Interviewer: The target is formamidopyrimidine-DNA glycosylase from Shewanella: PELPEVEVTRQGIAPHLVEQTVVDLVIRNASLRWPVPELAKQIIGQTIRQVRRRAKYLLIDTDAGTSIVHLGMSGSLRILPHDTPVEKHDHIDLVLANGRILRFNDPRRFGAWLWCQLPEEAHPLLEKLGPEPLTDAFNVNQLAAALAGKKKAIKLCLMDNHIVVGVGNIYANEALFAAGIHPEAEAGKIDIERLTVLVAEVKQILAHAIKQGGTTLKDFTNAEGKPGYFAQKLHVYGRGGETCTQCGNLLSEIRLGQRTTVFCGICQTR

The starting nanobody is: QVQLQESGGGLVQAGGSLRLSCAASGSISSNDSMGWYRQAPGKQREFVAISMGRRTYYAGSVKGRFTISRDNAKNTVYLQMNSLEPEDTAVYYCNVYQGVDKYWGQGTQVTVSA

This is the structural model for those sequences.
Amino acid sequence: PELPEVEVTRQGIAPHLVEQTVVDLVIRNASLRWPVPELAKQIIGQTIRQVRRRAKYLLIDTDAGTSIVHLGMSGSLRILPHDTPVEKHDHIDLVLANGRILRFNDPRRFGAWLWCQLPEEAHPLLEKLGPEPLTDAFNVNQLAAALAGKKKAIKLCLMDNHIVVGVGNIYANEALFAAGIHPEAEAGKIDIERLTVLVAEVKQILAHAIKQGGTTLKDFTNAEGKPGYFAQKLHVYGRGGETCTQCGNLLSEIRLGQRTTVFCGICQTR
Amino acid sequence: QVQLQESGGGLVQAGGSLRLSCAASGSISSNDSMGWYRQAPGKQREFVAISMGRRTYYAGSVKGRFTISRDNAKNTVYLQMNSLEPEDTAVYYCNVYQGVDKYWGQGTQVTVSA
Repeated sequence: PELPEVEVTRQGIAPHLVEQTVVDLVIRNASLRWPVPELAKQIIGQTIRQVRRRAKYLLIDTDAGTSIVHLGMSGSLRILPHDTPVEKHDHIDLVLANGRILRFNDPRRFGAWLWCQLPEEAHPLLEKLGPEPLTDAFNVNQLAAALAGKKKAIKLCLMDNHIVVGVGNIYANEALFAAGIHPEAEAGKIDIERLTVLVAEVKQILAHAIKQGGTTLKDFTNAEGKPGYFAQKLHVYGRGGETCTQCGNLLSEIRLGQRTTVFCGICQTR
Repeated sequence: QVQLQESGGGLVQAGGSLRLSCAASGSISSNDSMGWYRQAPGKQREFVAISMGRRTYYAGSVKGRFTISRDNAKNTVYLQMNSLEPEDTAVYYCNVYQGVDKYWGQGTQVTVSA
């Protein structure tokens, strides 16, 4: 899941968790990206105050601390009746007093379920992250300052979570196309007018993806649905060798930072 | 709609026992959550014990001393409270969840004297 899918997950589960009392945390397999800490059970007896997101981390807040949850590559969360049969890869249940559970399924076990009693800005996984793209903290002045003197390709900088969180390979390709910027353009030499467009296109593309994901919110209470899954309309990503939707020229494909990068050589300039 | 009637509260000396009862009106499934919360003066209401289906759950502070049980035929939940401590002094509330709806009793006072 990318940032839009994680935000849709937050929106889908939060109404079922906020102000609910946790009565158990069932850990069937603690062996995720990091071992699930025993201290995570301090959530038992707590009331959930809110469900937040930072980058791709879901943060479930209580007065005693915060559960930090990451979906990895294959993880999913659902709200189910407490007596729903356990399936393969159902590793963790957060049991609520109202008879519902939040169930974590993760076939590849690259996700995480951690516990934090410190301010989130002090947590090693969160402390050095850049701004959230859909907030005013991500703006042209902040981006220009972060890129000053950088000789790296703009695409690599845009995907750097220390500069801005949540712009993955798909959305970096799409935003650079929409802004007319070549992915290999030297980041520090892109003028402020072009960065203004890029910031706007990043925000628009991510906000649109989240809005489209809103059609899946009912799937979070369905044991058979795929919550957070939604189709995306893409202009360049995965379309190397096809025609550009804007000018008809053939899309170029290169590898940049070991990632497939697709762009239009006519529409996107250095 | 569910109405809840608690009984069994009172004054007891430390080390003593009490048994609370809560009778529910209406149709209650064995899988519906029924249980007990408590609120001491100046503190937030806290979870004590919950019964749902074949499972029971207890707050850490009462585990081993309190036992929740349920008579589904009578729509009644009980809380057996043993080895009572002054810190158990609170108003005890019966609670039922049915889907998104939650229902509370009026509360019954438990006072544990030193």

Where do they meet?

Designer: On target strands bearing T21, V23, D24, V95 and G99, and loops bearing H82, D83, A97 and N98. Numbering is sequential along each chain, with no antibody scheme. All structures and effects here are computed predictions, unverified by measurement.

Interviewer: In the binder, CDR1's N31 hydrogen-bonds to target D83, and CDR2's M52 rests against target H82, A97 and G99. Is N31H/M52S neutral for binding?

Designer: No, it's predicted to be very detrimental, with no reliable pose. Serine may be too small to replace methionine, though either mutation could be responsible.

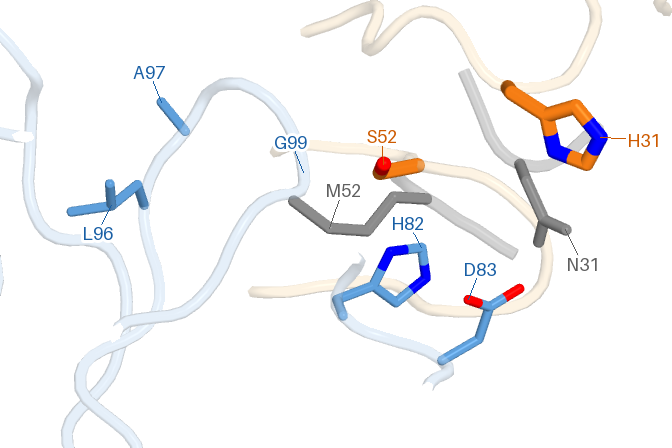
N31H/M52S near target H82, D83 and A97, with old side chains gray, new ones orange and target residues blue. Throughout, dashed lines are the polar contacts of just the one model drawn; only those that persist from model to model count as bonds in the text.

Interviewer: In CDR2, I50 grazes target V23 and A97, while Y57 lies against target V23, D24 and V95. How do you rate I50L/Y57R for affinity?

Designer: Strongly negative, the model suggests. It cannot place the binder confidently, perhaps because flexible, charged arginine covers the valines less well than a ring.

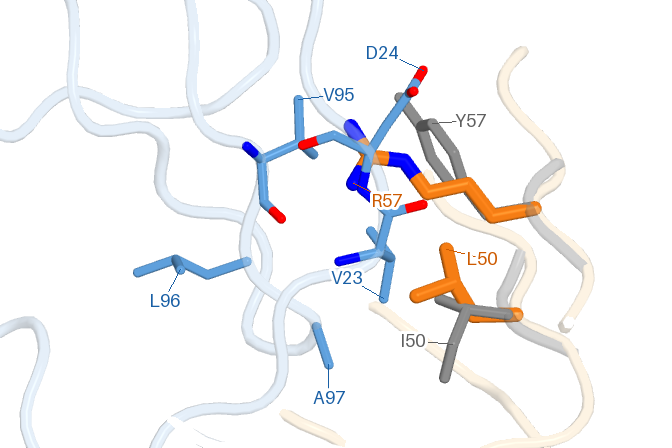
I50L/Y57R overlaid on the earlier pose, near target V23, D24 and V95.

Interviewer: Y57G/Y97T removes that ring and the CDR3 ring touching target A97 and N98. Does binding go down?

Designer: Yes, predicted binding falls sharply, and no dependable pose emerges. Losing both rings probably removes too much contact surface.

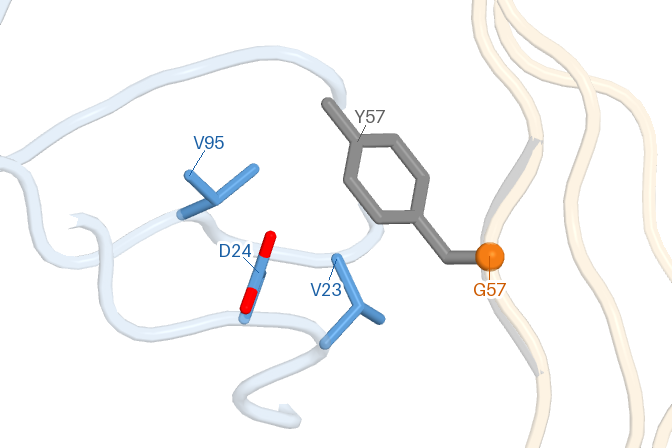
Y57G overlaid on the earlier pose, near target V23, D24 and V95.

Interviewer: M52I/Y57H changes the methionine beside target H82 and the tyrosine over target D24. Is that neutral?

Designer: No, it's predicted to be beneficial, and becomes the working design. I52 touches target H82 and G99 but no longer A97. H57 keeps tyrosine's contacts and adds a hydrogen bond to target D24. Binder N31 switches its hydrogen bond from target D83 to H82, and framework F47 trades target T21 for I44 and G45. Histidine plausibly suits an acid flanked by valines, but the two mutations share the credit.

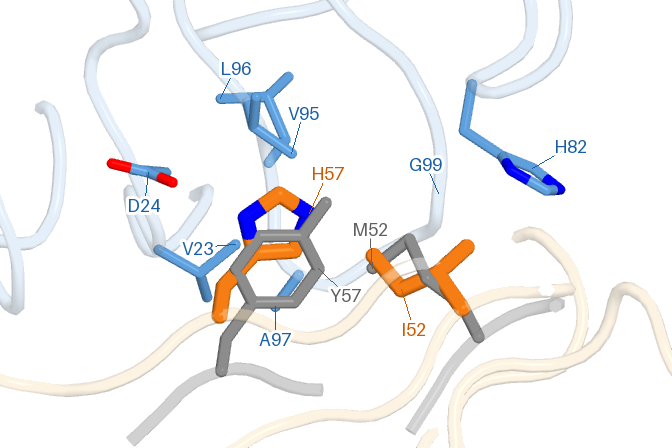
M52I/Y57H near target V23, D24, H82 and G99.

Interviewer: CDR2's R55 hydrogen-bonds to the backbone of target H82, and the binder's own G99, in CDR3, brushes target N98. How does R55L/G99R rate?

Designer: Strongly negative in the prediction, with no trustworthy pose. Leucine's side chain cannot make that bond, and replacing glycine may strain CDR3.

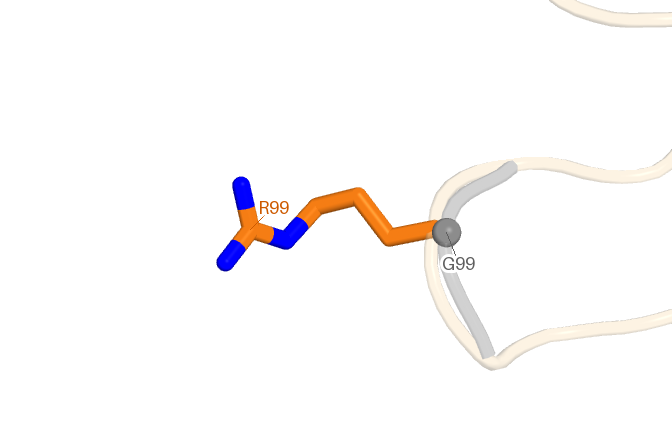
Binder G99R overlaid on the earlier pose, with no target residue close enough to draw.

Interviewer: I52T/Y97V alters the binder's contacts with target H82, G99, A97 and N98. Does binding drop?

Designer: Yes, it's expected to drop steeply, and the placement is uncertain. Both side chains shrink, which may leave gaps against the target.

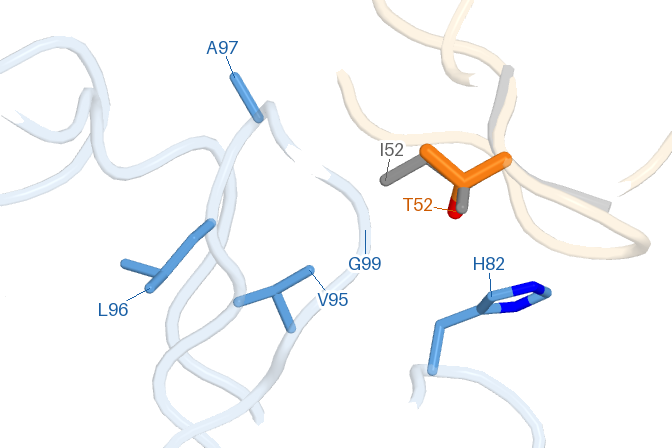
I52T overlaid on the earlier pose, near target H82 and G99.

Interviewer: I52F/R55Y puts rings at two binder positions contacting target H82. Is it neutral?

Designer: No, it's modelled as highly detrimental, without a convincing pose. Two bulky rings might crowd that target loop.

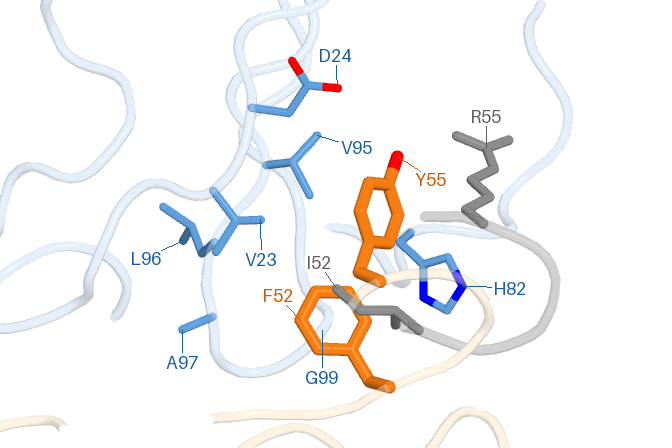
I52F/R55Y near target H82, V95 and G99.

Interviewer: Binder I50 now sits against target V23 and A97, and R55 still bonds to target H82's backbone. Your rating for I50V/R55K?

Designer: Positive for predicted affinity, so this becomes the working design. V50 touches only target V23, K55 keeps the backbone bond, and binder F47 loses target I44. Both mutations preserve the chemistry in a smaller side chain, but the contacts don't explain the gain.

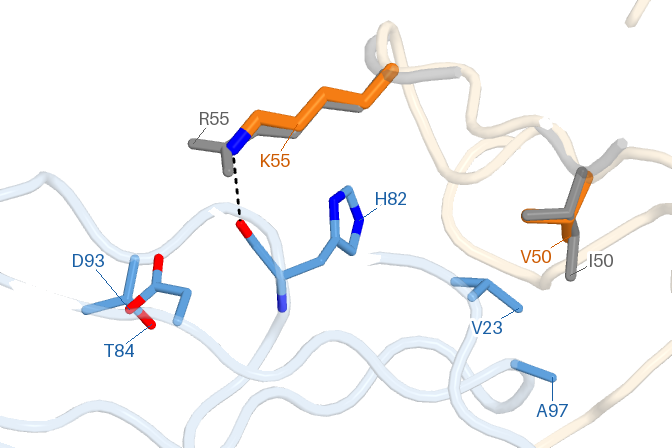
I50V/R55K near target V23, H82 and A97.

Interviewer: Binder N31 hydrogen-bonds to target H82, and CDR2's Y58 skims target V23 and I44. Does N31R/Y58P lower binding?

Designer: Yes, by a wide predicted margin. R31 gains a salt bridge to target D83, but P58 makes no lasting contact, and binder K55 and H57 lose their hydrogen bonds. Proline may distort the backbone next to H57, outweighing the new charge pair.

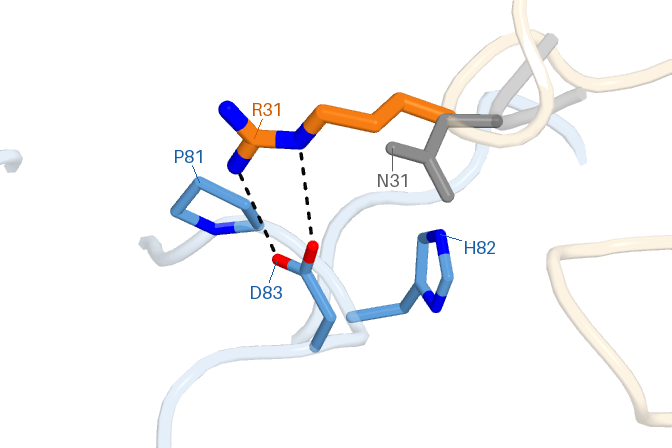
N31R near target P81, H82 and D83.

Interviewer: CDR2's G53 lightly touches target H82, and binder Y97 covers target A97 and N98. Is G53A/Y97N neutral?

Designer: No, the computed effect is very detrimental. The pose shifts, A53 has no stable contact, and N97 reaches only target N98. Binder N31 and K55 both lose their bonds to target H82. The missing ring or the added methyl could unseat the binder.

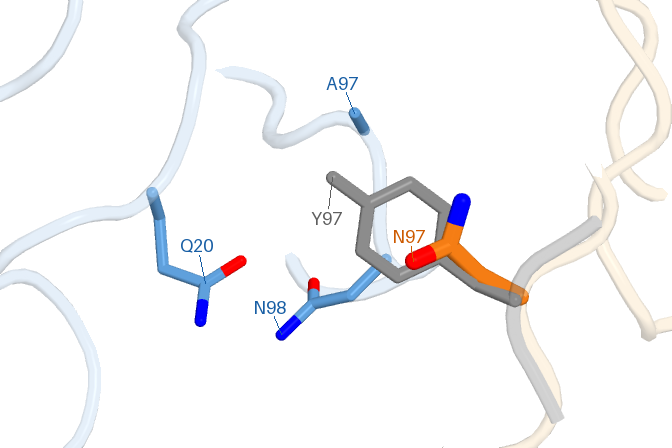
Y97N near target Q20, A97 and N98.

Interviewer: How would you rate I52V/G53P, at the neighboring binder positions facing target H82?

Designer: Most likely strongly negative, by the model. V52 keeps isoleucine's partners, P53's backbone bonds to target H82, and binder R54 and Y37 gain polar contacts with target D83 and T21, respectively. Yet binder N31 and K55 again lose their bonds to target H82. Proline may reshape CDR2 at a cost the new contacts don't repay.

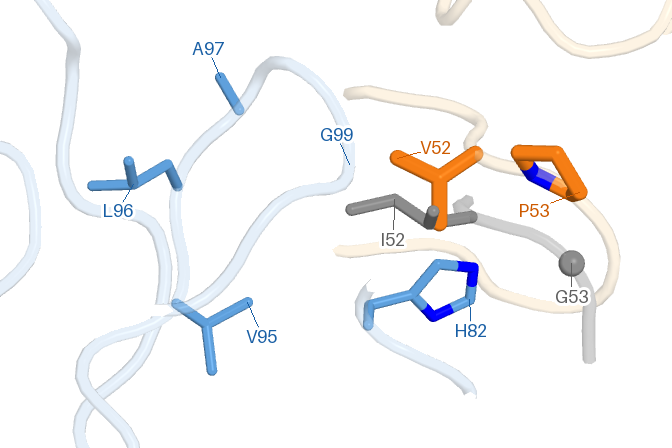
I52V/G53P near target H82 and G99.

Interviewer: Binder V50 meets target V23, and Y97 meets target A97 and N98. Does V50W/Y97M weaken binding?

Designer: Yes, predicted binding is far weaker, with no settled pose. Tryptophan may not fit where valine does, and methionine lacks tyrosine's flat face.

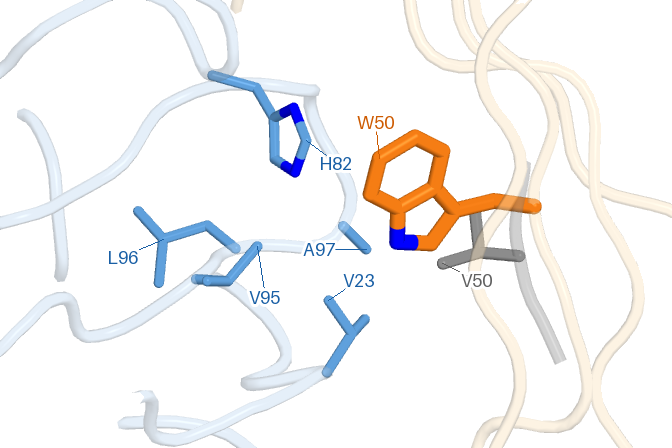
V50W near target V23, V95 and A97.

Interviewer: CDR1's S33 hydrogen-bonds to target A97's backbone, while CDR3's V100 has no consistent contact. Is S33P/V100D neutral?

Designer: No, it's expected to be beneficial, and is carried forward as the working design. P33 nestles against target A97 and N98, D100 still lacks a regular partner, and binder K55 loses its backbone bond. Proline may supply a snug nonpolar surface and stiffen CDR1, though an indirect contribution from D100 remains possible.

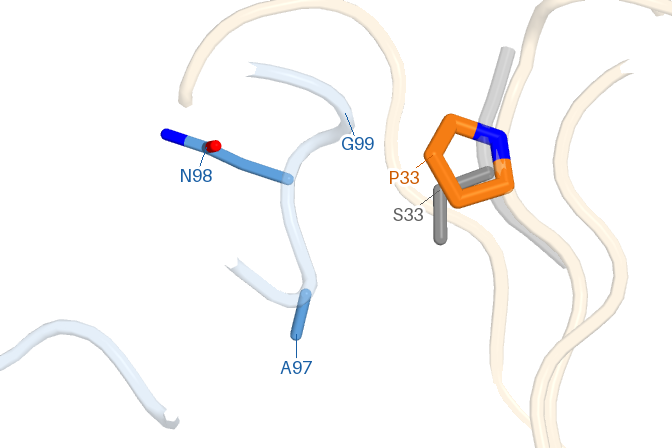
S33P near target A97, N98 and G99.

Interviewer: Rate I52E/Y97K, at the binder residues lying against target H82, G99, A97 and N98.

Designer: Very negative for predicted affinity, with no credible pose. Burying charges where uncharged side chains sit is probably costly.

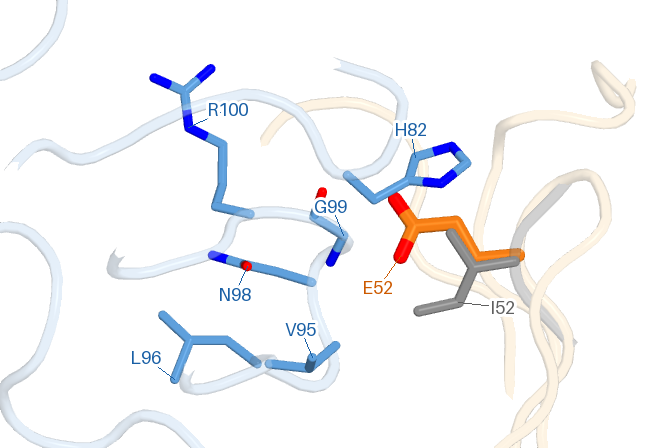
I52E overlaid on the earlier pose, near target H82, G99 and R100.

Interviewer: Binder K55 now just brushes target H82, while H57 covers target V23 and V95 and bonds to D24. Does binding fall with K55Q/H57N?

Designer: Yes, greatly in the model, and the pose is unresolved. Asparagine can donate a hydrogen bond, but probably cannot cover the valines as a ring does.

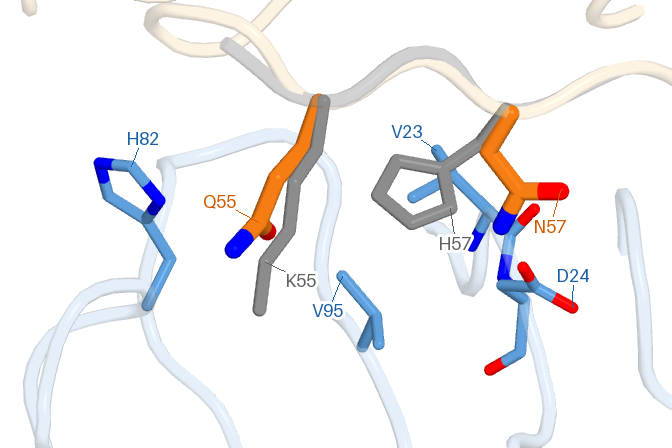
K55Q/H57N overlaid on the earlier pose, near target V23, D24, H82 and V95.

Interviewer: Is I52G/G53E neutral? Binder I52 leans on target H82 and G99, and G53 grazes that histidine.

Designer: No, it's predicted to be severely detrimental, with no clear placement. Glycine probably leaves a hole, while glutamate may crowd the loop.

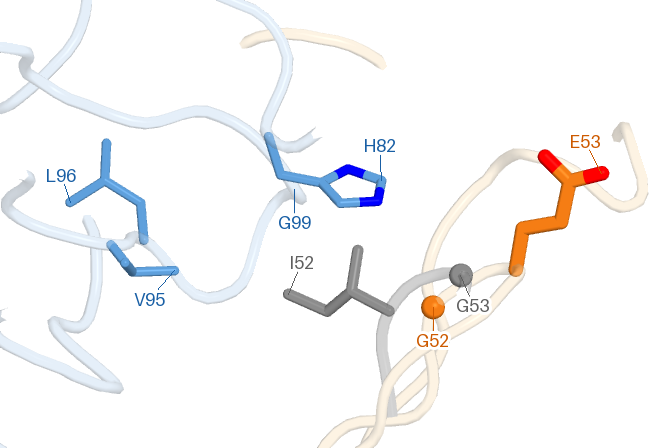
I52G/G53E near target H82, V95 and G99.

Interviewer: Binder P33 fits against target A97 and N98, and Y58 skims target V23 and I44. How does P33L/Y58R rate?

Designer: Strongly negative as computed, without a reliable pose. Leucine gives up proline's rigidity and arginine brings charge near nonpolar residues; either might be the cause.

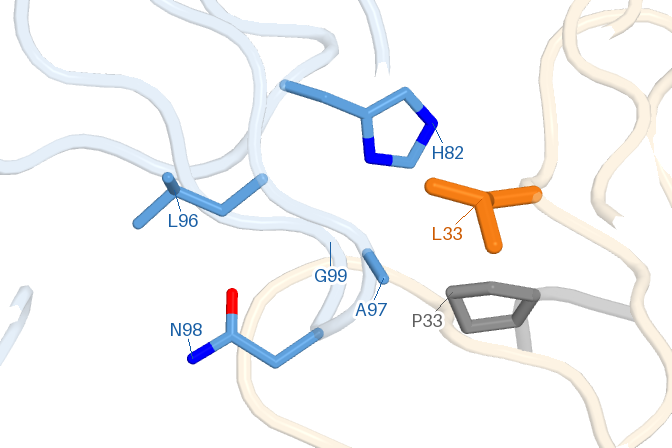
P33L near target H82, A97 and N98.

Interviewer: Which design comes out best?

Designer: The working design carrying S33P/I50V/M52I/R55K/Y57H/V100D. It is predicted to be far better than the start, with a confidently modelled interface: QVQLQESGGGLVQAGGSLRLSCAASGSISSNDPMGWYRQAPGKQREFVAVSIGRKTHYAGSVKGRFTISRDNAKNTVYLQMNSLEPEDTAVYYCNVYQGDDKYWGQGTQVTVSA

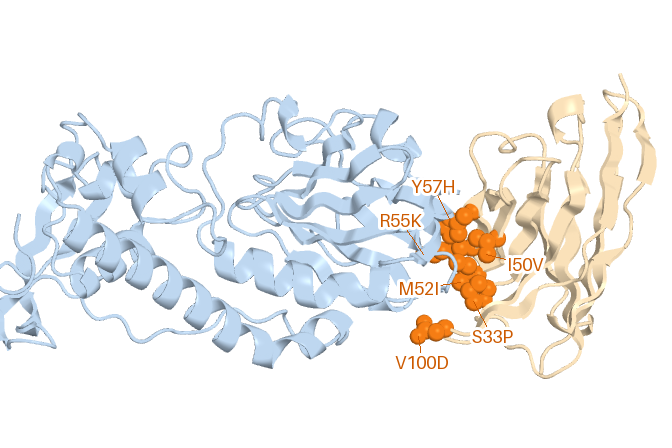
The final complex, with the target pale blue, the binder pale orange and side chains that differ from the start as orange spheres.

Interviewer: What does this target want from a binder?

Designer: The predictions favor close, mostly uncharged packing with a few hydrogen bonds. Over target V23, D24 and V95, they favor a ring that can also bond to the acid, as binder H57 does, with nonpolar F47 and V50 alongside. At target H82, they favor a medium-sized hydrophobic residue like binder I52 and a hydrogen-bonding partner like N31. Against target A97 and N98, they favor proline at binder position 33 and tyrosine at 97.

Every variant pairs two mutations, so individual preferences are inferences. Still, the predictions argue against losing the binder's rings at 57 or 97, putting tiny, polar or aromatic residues at 52, adding bulk at 50, or replacing G53 or Y58.